# Fitting a nanobody to the phosphocarrier protein HPr

HPr is a small bacterial protein that relays phosphoryl groups during sugar uptake. The site studied here spans a helical surface and adjoining loops, mixing charged and hydrophobic side chains.

Target sequence: MVETTVTVRHEVGLHARPAAIFVKTAQGFDSSITLTNLTRGSDPVDAKSIIAVFKIAIAKDHEVRIQADGPDEEAALQSLKGLIESNFGE

Starting nanobody: EVQLQASGGGFVQPGGSLRLSCAASGATSILNAMGWFRQAPGKEREFVSAITVGSRPTHYYADSVKGRFTISRDNSKNTVYLQMNSLRAEDTATYYCAWAKAFLDERDFQYWGQGTQVTVSS

This is the structural model for those sequences.
């Protein structure tokens, strides 16, 4: 298991196109992946579920925790962290 | 910085085959997808194929190449391949390898390498 904390800087937070890219990317890995909204104090949710990600209401400047556990956990973590840090390619 | 090196182009008769390669180097951990575009003289660049990163990649193809072209990736070498079978004259173009930091569809590719020429002629 690996984890990291990162801040979402996108104007719409993790909604709309940013959320779609994040969830689709997470689905590309074998590892179990969870996402927690640390700013709101959410429970961890399945990062591969768009509905679950919407429910934790990640807004601009929220800090989130990404956890990955599985055979490709390091690659999954770095890919998802990179998406957030690159502001979803925008 | 990510750098792309495309190779494998050439001259081939209609019905023939070619295999293109694209090697990525540099800060490759930021790649979310790699793919191929092509541009014939006097035409706009068009999407050919794409493959996503990860252990469960998704493969994408333009309608004009489905069933004839196959994209694949070698994660250990950061290299993408395009196997082009049943080549036709309209496949003649400069082929460009591309990559995206964030990928939903072909419109997300913003970074291109140098092209390799494919010429299909009798």
């Amino acid at each position: 298991m690996v984890e990291t904390t990162v801040t979402v800087r996108h104007e719409v937070g993790l909604h709309a196109r940013p959320a779609a890219i994040f969830v689709k990317t997470a689905q590309g890995f074998d590892s179990s992946i969870t996402l927690t909204n640390l700013t709101r104090g959410s429970d961890p949710v399945d990062a591969k579920s768009i509905i679950a990600v919407f429910k934790i209401a990640i807004a601009k400047d929220h800090e989130v925790r990404i956890q990955a556990d599985g055979p490709d956990e390091e690659a999954a973590l770095q890919s998802l962290k990179g998406l957030i840090e690159s502001n979803f390619g925008e | 910085e990510v750098q792309l090196q495309a190779s494998g182009g050439g001259f081939v008769q209609p019905g023939g085959s070619l295999r293109l390669s694209c090697a990525a180097s540099g800060a490759t951990s930021i790649l979310n997808a790699m793919g191929w575009f092509r541009q014939a003289p006097g035409k706009e660049r068009e999407f050919v194929s794409a493959i996503t990163v990860g252990s469960r990649p998704t493969h994408y193809y333009a309608d004009s190449v489905k069933g004839r072209f196959t994209i694949s990736r070698d994660n250990s070498k950061n290299t993408v391949y395009l196997q082009m079978n049943s080549l036709r004259a309209e496949d003649t173009a400069t082929y460009y390898c591309a990559w995206a930091k964030a990928f939903l569809d072909e419109r997300d590719f913003q970074y291109w390498g140098q092209g390799t020429q494919v010429t299909v002629s009798s």

Residues are numbered sequentially along each chain, not by an antibody scheme. All structures and outcomes here are computed predictions, not measurements. Each round mutates the reference, the best design so far, and is compared with it.

## The Asp72 loop and the edge of CDR3

Round 1. The binder's Ser55, in CDR2, hydrogen-bonds to the target's Gly28, Asp30 and Asp72. What does Ser55Asn do?

Result: It is predicted to improve binding and becomes the reference. Asn55 gives up Asp30 but keeps the backbone bond to Gly28, and both bonds to and packs against Asp72. The longer amide probably fits that aspartate more closely.

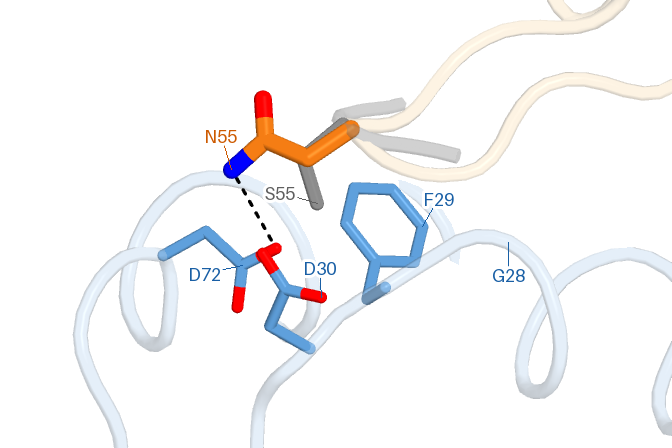
Ser55Asn near the target's Gly28, Asp30 and Asp72, with the old side chain gray, the new one orange and target residues blue. These views use one predicted model apiece and draw its polar contacts as dashes; a bond that most other predictions lack is treated as absent in the text.

Round 2. The binder's Phe103, in CDR3, only grazes the target's Ile21 and Lys24. How does Phe103Leu fare?

Result: The mutation is computed to be strongly unfavorable, and the model cannot place the binder reliably. Such light contacts do not explain the loss; the ring may support the loop's shape.

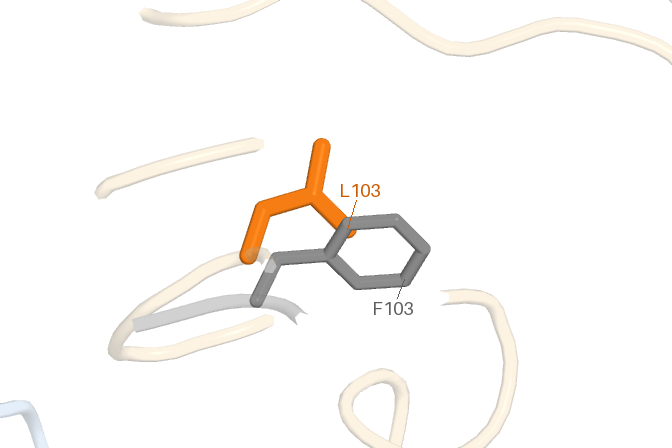
Phe103Leu, with no target residue close enough to draw.

Round 3. The binder's Asn55 bonds to the target's Gly28 and Asp72. What follows from Asn55Lys?

Result: The variant is less likely to bind, by the model. Lys55 keeps the backbone bond and lies against Asp30 and Asp72, but forms no salt bridge and loses the Asp72 hydrogen bond. A well-placed donor seems to matter more than opposite charge.

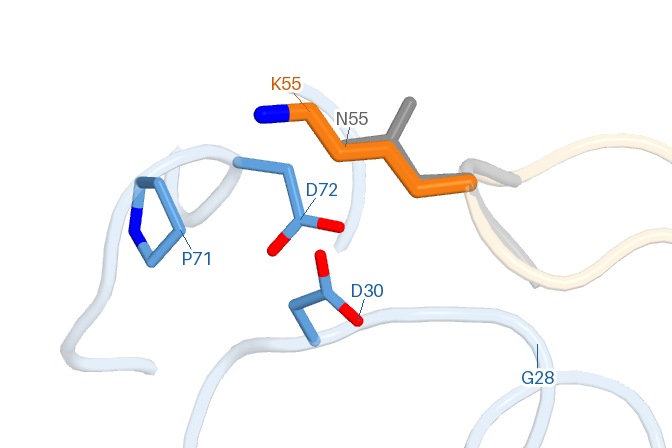
Asn55Lys beside the target's Gly28, Asp30 and Asp72.

## The helical surface and its flanks

Round 4. In the reference, the binder's Leu104, in CDR3, rests against the target's Ala20 and Lys24. What comes of Leu104Ser?

Result: The change is computed to be favorable and joins Asn55 in the reference. Ser104 hydrogen-bonds to Arg17 and packs against Ile21. Elsewhere, the binder's Asn32 gains contact with Leu83, and its Thr58 replaces Tyr60 as the bonding partner of Lys24. The smaller residue may let the whole binder settle differently.

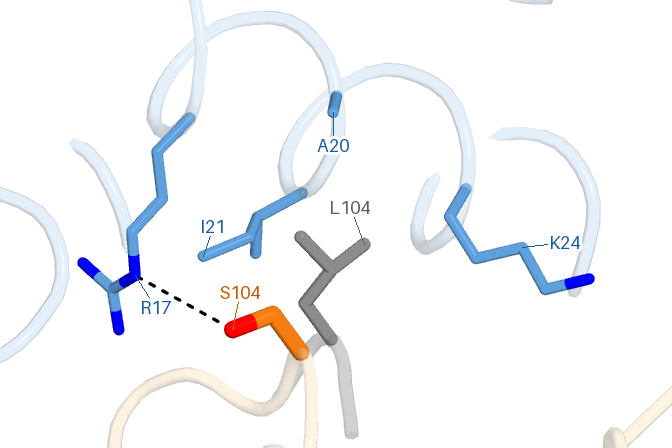
Leu104Ser with the target's Arg17, Ala20, Ile21 and Lys24.

Round 5. The binder's Phe103 now just brushes the target's Ile21. What is the effect of Phe103Ile?

Result: It is predicted to impair binding severely, with no dependable docking. As with leucine, hydrophobic character alone appears unable to replace the ring.

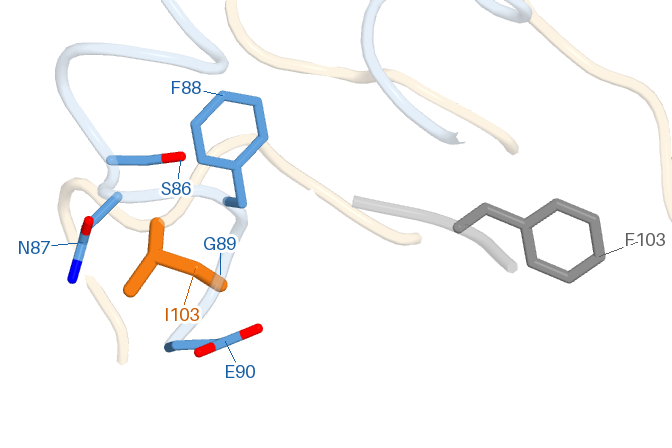
Phe103Ile laid onto the earlier pose, near the target's Phe88 and Gly89.

Round 6. The binder's Arg56, in CDR2, packs against the target's Gly28 and Asp30, with a backbone bond to the former and a salt bridge to the latter. How does Arg56Leu compare?

Result: By the model, binding is far less likely, and the binder's position becomes uncertain. Leucine cannot pair with a carboxylate, so losing the salt bridge is the probable cause.

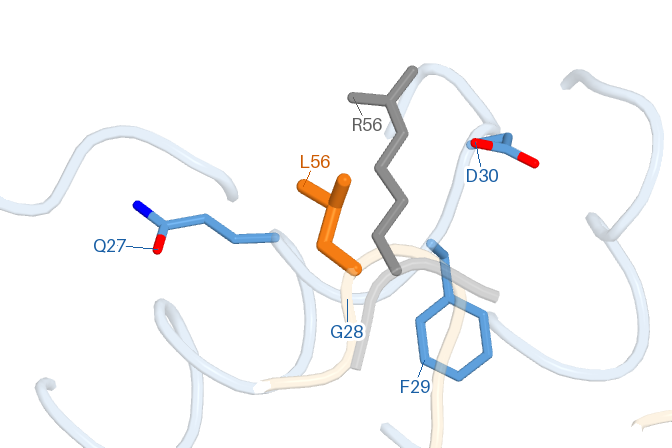
Arg56Leu laid onto the earlier pose, beside the target's Gly28 and Asp30.

Round 7. The binder's Asn32, in CDR1, hydrogen-bonds to the target's Thr25 and touches Leu83. What happens with Asn32Ile?

Result: The computed effect is strongly unfavorable. Ile32 packs against Ser79 instead, and although the binder's Asn55 gains a bond to Asp30, its Lys101 loses contact with Gly89. Isoleucine's side chain cannot bond to Thr25, which may account for the cost.

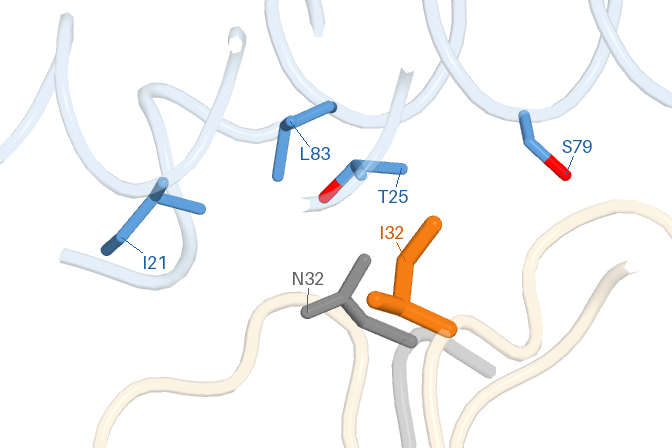
Asn32Ile among the target's Thr25, Ser79 and Leu83.

Round 8. The binder's Ser104 bonds to the target's Arg17 and lies against Ile21. What does Ser104Glu bring?

Result: It is predicted to impair binding greatly. Glu104 forms a salt bridge with Arg17 and still touches Ile21, but the binder's Asn32 loses Leu83, Val53 loses Phe29, and Thr58 loses its bond to Lys24. Like leucine, glutamate may be too large for the arrangement serine allows.

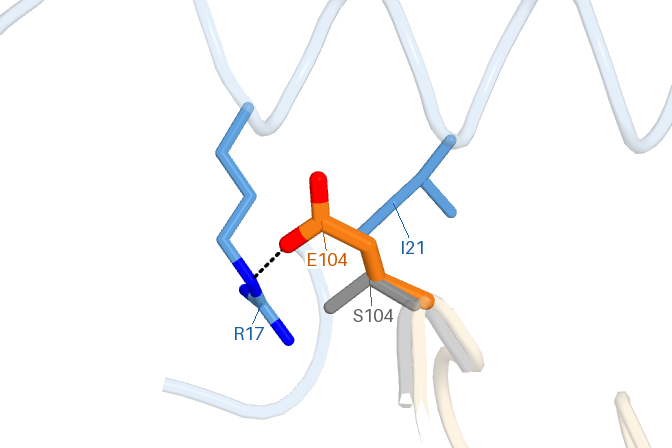
Ser104Glu with the target's Arg17 and Ile21.

Round 9. The binder's Gly54, in CDR2, makes only faint contact with the target's Gly28 and Phe29. How does Gly54His turn out?

Result: The variant is much less likely to bind, by the model, which finds no convincing placement. A ring may crowd the target here, or the loop may need glycine's backbone freedom.

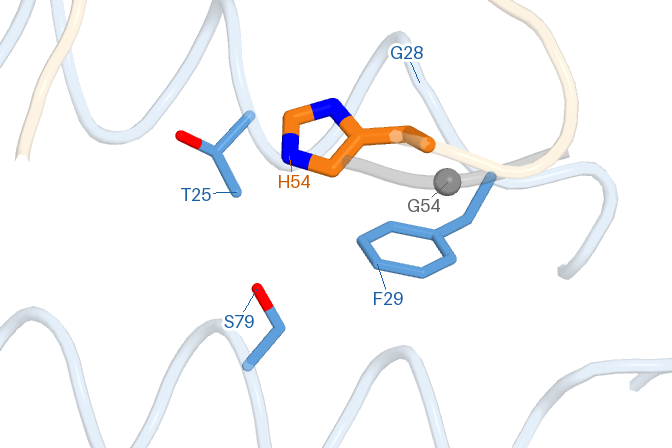
Gly54His near the target's Thr25, Gly28 and Phe29.

Round 10. The binder's Asn32 still contacts the target's Thr25 and Leu83. What about Asn32Arg?

Result: This is computed to be highly unfavorable, leaving the docking unresolved. Arginine can donate hydrogen bonds but is probably too long here. Together with isoleucine, it suggests a position suited to a compact polar group.

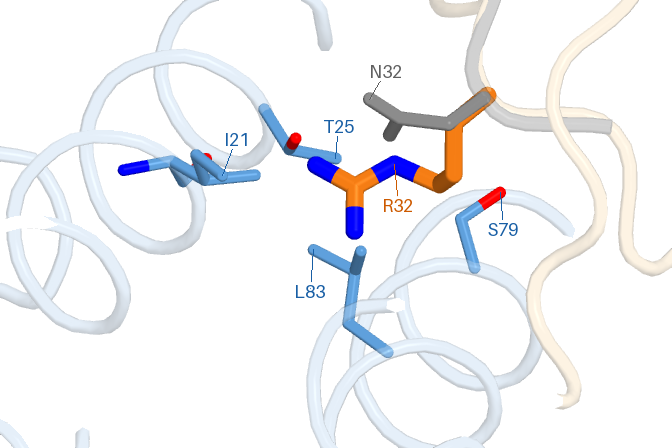
Asn32Arg laid onto the earlier pose, among the target's Thr25, Ser79 and Leu83.

Round 11. The binder's Asp108, in CDR3, forms a salt bridge with the target's Arg17. Where does Asp108Pro lead?

Result: Binding is predicted to be badly impaired, and no trustworthy complex emerges. Proline removes the charge and constrains the backbone, and either could be responsible.

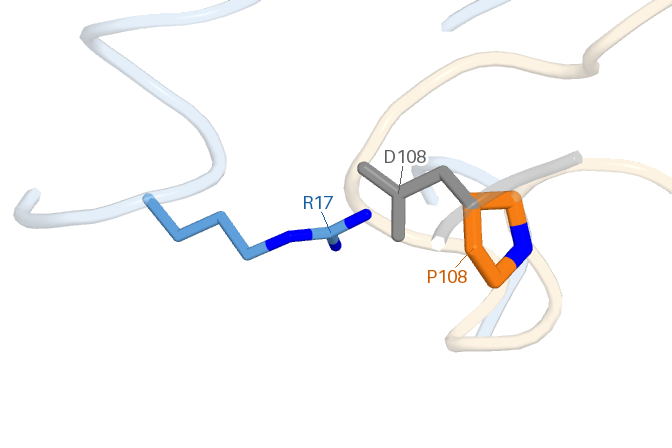
Asp108Pro laid onto the earlier pose, beside the target's Arg17.

## CDR2 against Lys24 and Gly28

Round 12. The binder's Thr58 packs against the target's Lys24 and hydrogen-bonds to it. What does Thr58Lys change?

Result: It is computed to be unfavorable. Lys58 retains the packing but not the bond, plausibly because its amine cannot accept a hydrogen bond from another lysine.

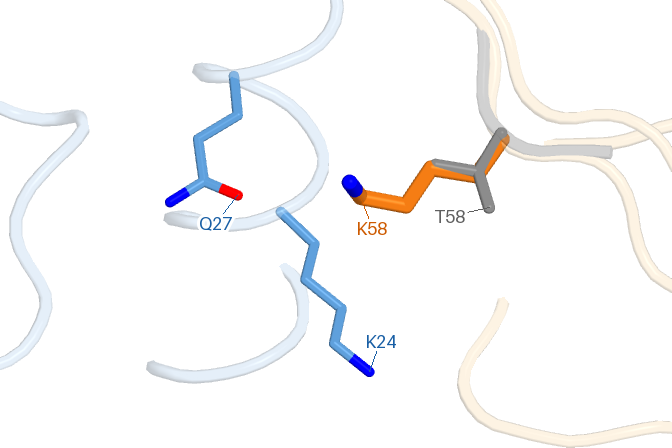
Thr58Lys near the target's Lys24 and Gly28-adjacent Gln27.

Round 13. Starting again from the binder's Thr58, bonded to the target's Lys24, how does Thr58Tyr perform?

Result: The model makes this variant less likely to bind. Tyr58 lies against Lys24, but its hydrogen bond goes to Gln27. Both replacements lose the Lys24 bond, suggesting that threonine holds its hydroxyl at a suitable distance.

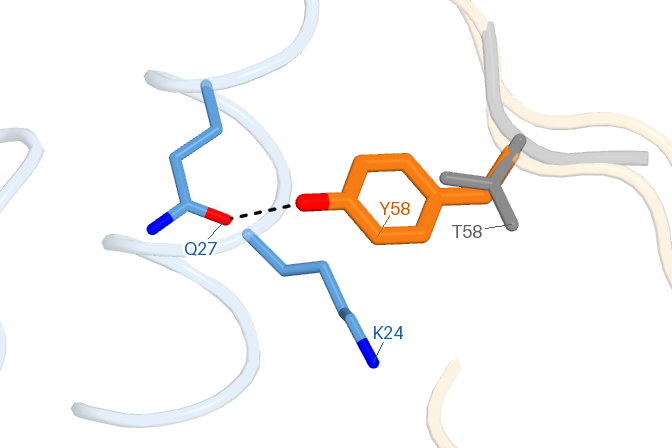
Thr58Tyr with the target's Lys24 and Gln27.

Round 14. The binder's Gly54 sits lightly against the target's Gly28 and Phe29. What is the outcome of Gly54Lys?

Result: It is predicted to impair binding sharply, and the binder finds no clear seat. A flexible chain appears no easier to accommodate than histidine's ring.

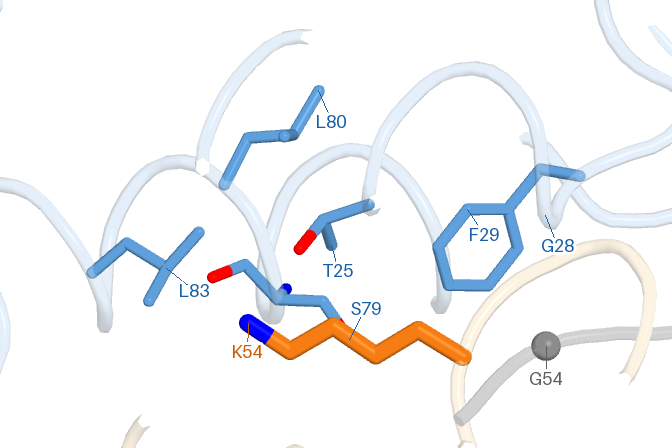
Gly54Lys laid onto the earlier pose, near the target's Gly28, Phe29 and Ser79.

Round 15. At that same binder glycine, beside the target's Gly28 and Phe29, what does Gly54Asn give?

Result: The mutation is computed to be very unfavorable. Asn54 packs against both residues, but the binder's Val53 loses Phe29, and its Asn32 trades Thr25 and Leu83 for a bond to Ser79. Even a modest side chain seems to displace its neighbors.

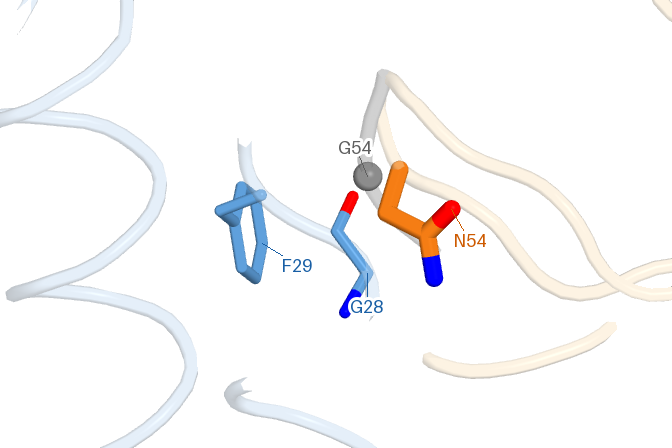
Gly54Asn against the target's Gly28 and Phe29.

## CDR3 and the CDR2 tip

Round 16. The binder's Phe103 skims the target's Ile21. How does Phe103Leu behave now that the reference carries Ser104?

Result: Again, binding is far less likely by the model, with no reliable placement. The apparent need for phenylalanine holds with either leucine or serine next door.

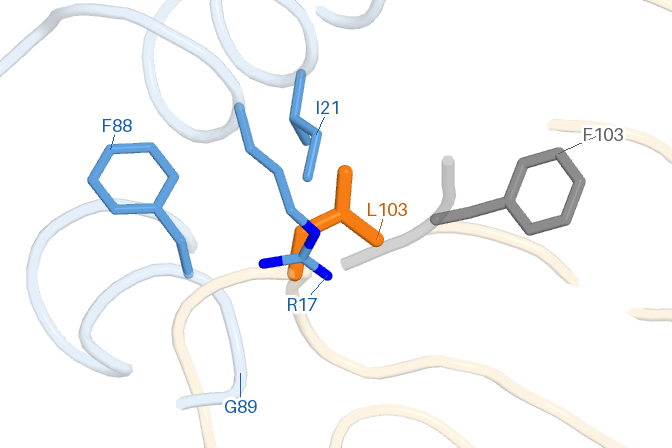
Phe103Leu laid onto the earlier pose, near the target's Arg17, Ile21 and Phe88.

Round 17. The binder's Gly54 scarcely meets the target's Gly28 and Phe29. What happens with Gly54Tyr?

Result: A large impairment of binding is predicted, and the docking is uncertain. Every side chain tried here is costly, which points to limited room or a backbone shape that needs glycine.

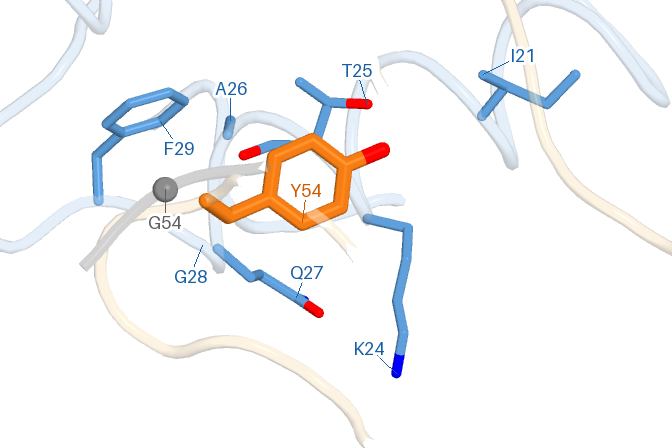
Gly54Tyr laid onto the earlier pose, near the target's Thr25, Gly28 and Phe29.

Round 18. The binder's Lys101, in CDR3, packs against the target's Gly89. What does Lys101Ser do?

Result: The swap is computed to be unfavorable. Ser101 hardly reaches Leu83 and Gly89, so lysine's length probably supplies useful contact.

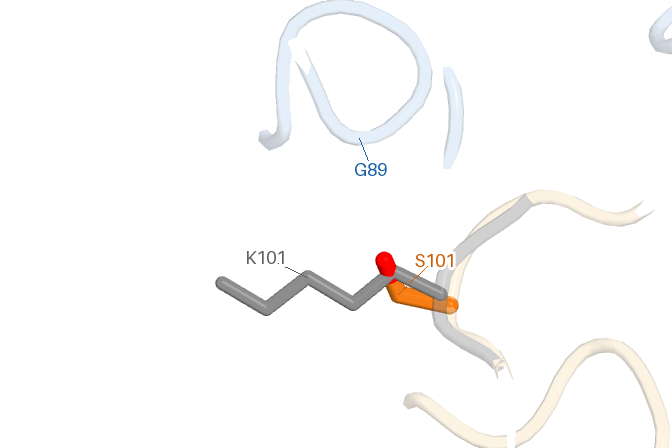
Lys101Ser beside the target's Gly89.

Round 19. The binder's Arg56 bonds to the backbone of the target's Gly28 and pairs with Asp30. How does Arg56Tyr fare?

Result: It is predicted to impair binding heavily, leaving no well-defined complex. Tyrosine offers bulk and a hydroxyl but, like leucine, lacks the positive charge that Asp30 appears to favor.

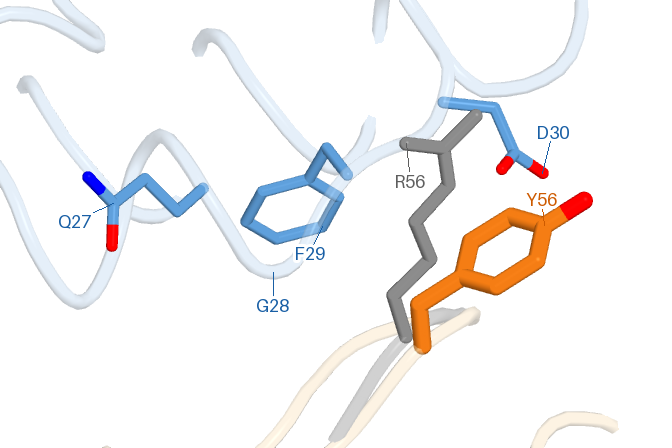
Arg56Tyr laid onto the earlier pose, beside the target's Gly28 and Asp30.

## What HPr asks of a binder

The best design carries Ser55Asn and Leu104Ser. It is predicted to bind far better than the starting nanobody, although confidence in its modelled interface is only moderate.

Final nanobody: EVQLQASGGGFVQPGGSLRLSCAASGATSILNAMGWFRQAPGKEREFVSAITVGNRPTHYYADSVKGRFTISRDNSKNTVYLQMNSLRAEDTATYYCAWAKAFSDERDFQYWGQGTQVTVSS

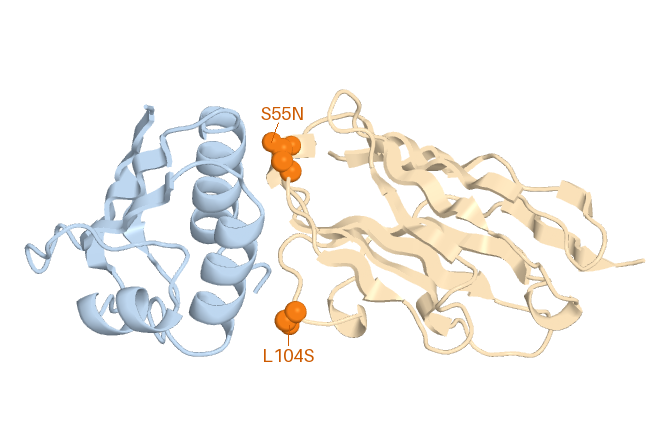
The final complex, with HPr pale blue, the nanobody pale orange and the changed side chains as orange spheres.

The predictions favor salt bridges from the binder's Arg56 to the target's Asp30 and from its Asp108 to Arg17. They also favor compact polar binder residues placed for hydrogen bonds: Asn32 to Thr25, Asn55 to Asp72, Thr58 to Lys24 and Ser104 to Arg17. The backbones of binder residues 55 and 56 bond to the target's Gly28. Further packing comes from the binder's long Lys101 against Gly89 and from two positions left untested, Val53 against Phe29 and Ala102 against Ile21 and Phe88.

The predictions argue against adding a side chain at the binder's Gly54 or replacing its Phe103 with an aliphatic residue, however little either touches HPr. They also disfavor removing either salt bridge, putting larger side chains at binder positions 32, 58 and 104, or choosing a residue for opposite charge alone when a shorter neutral one already makes the hydrogen bond.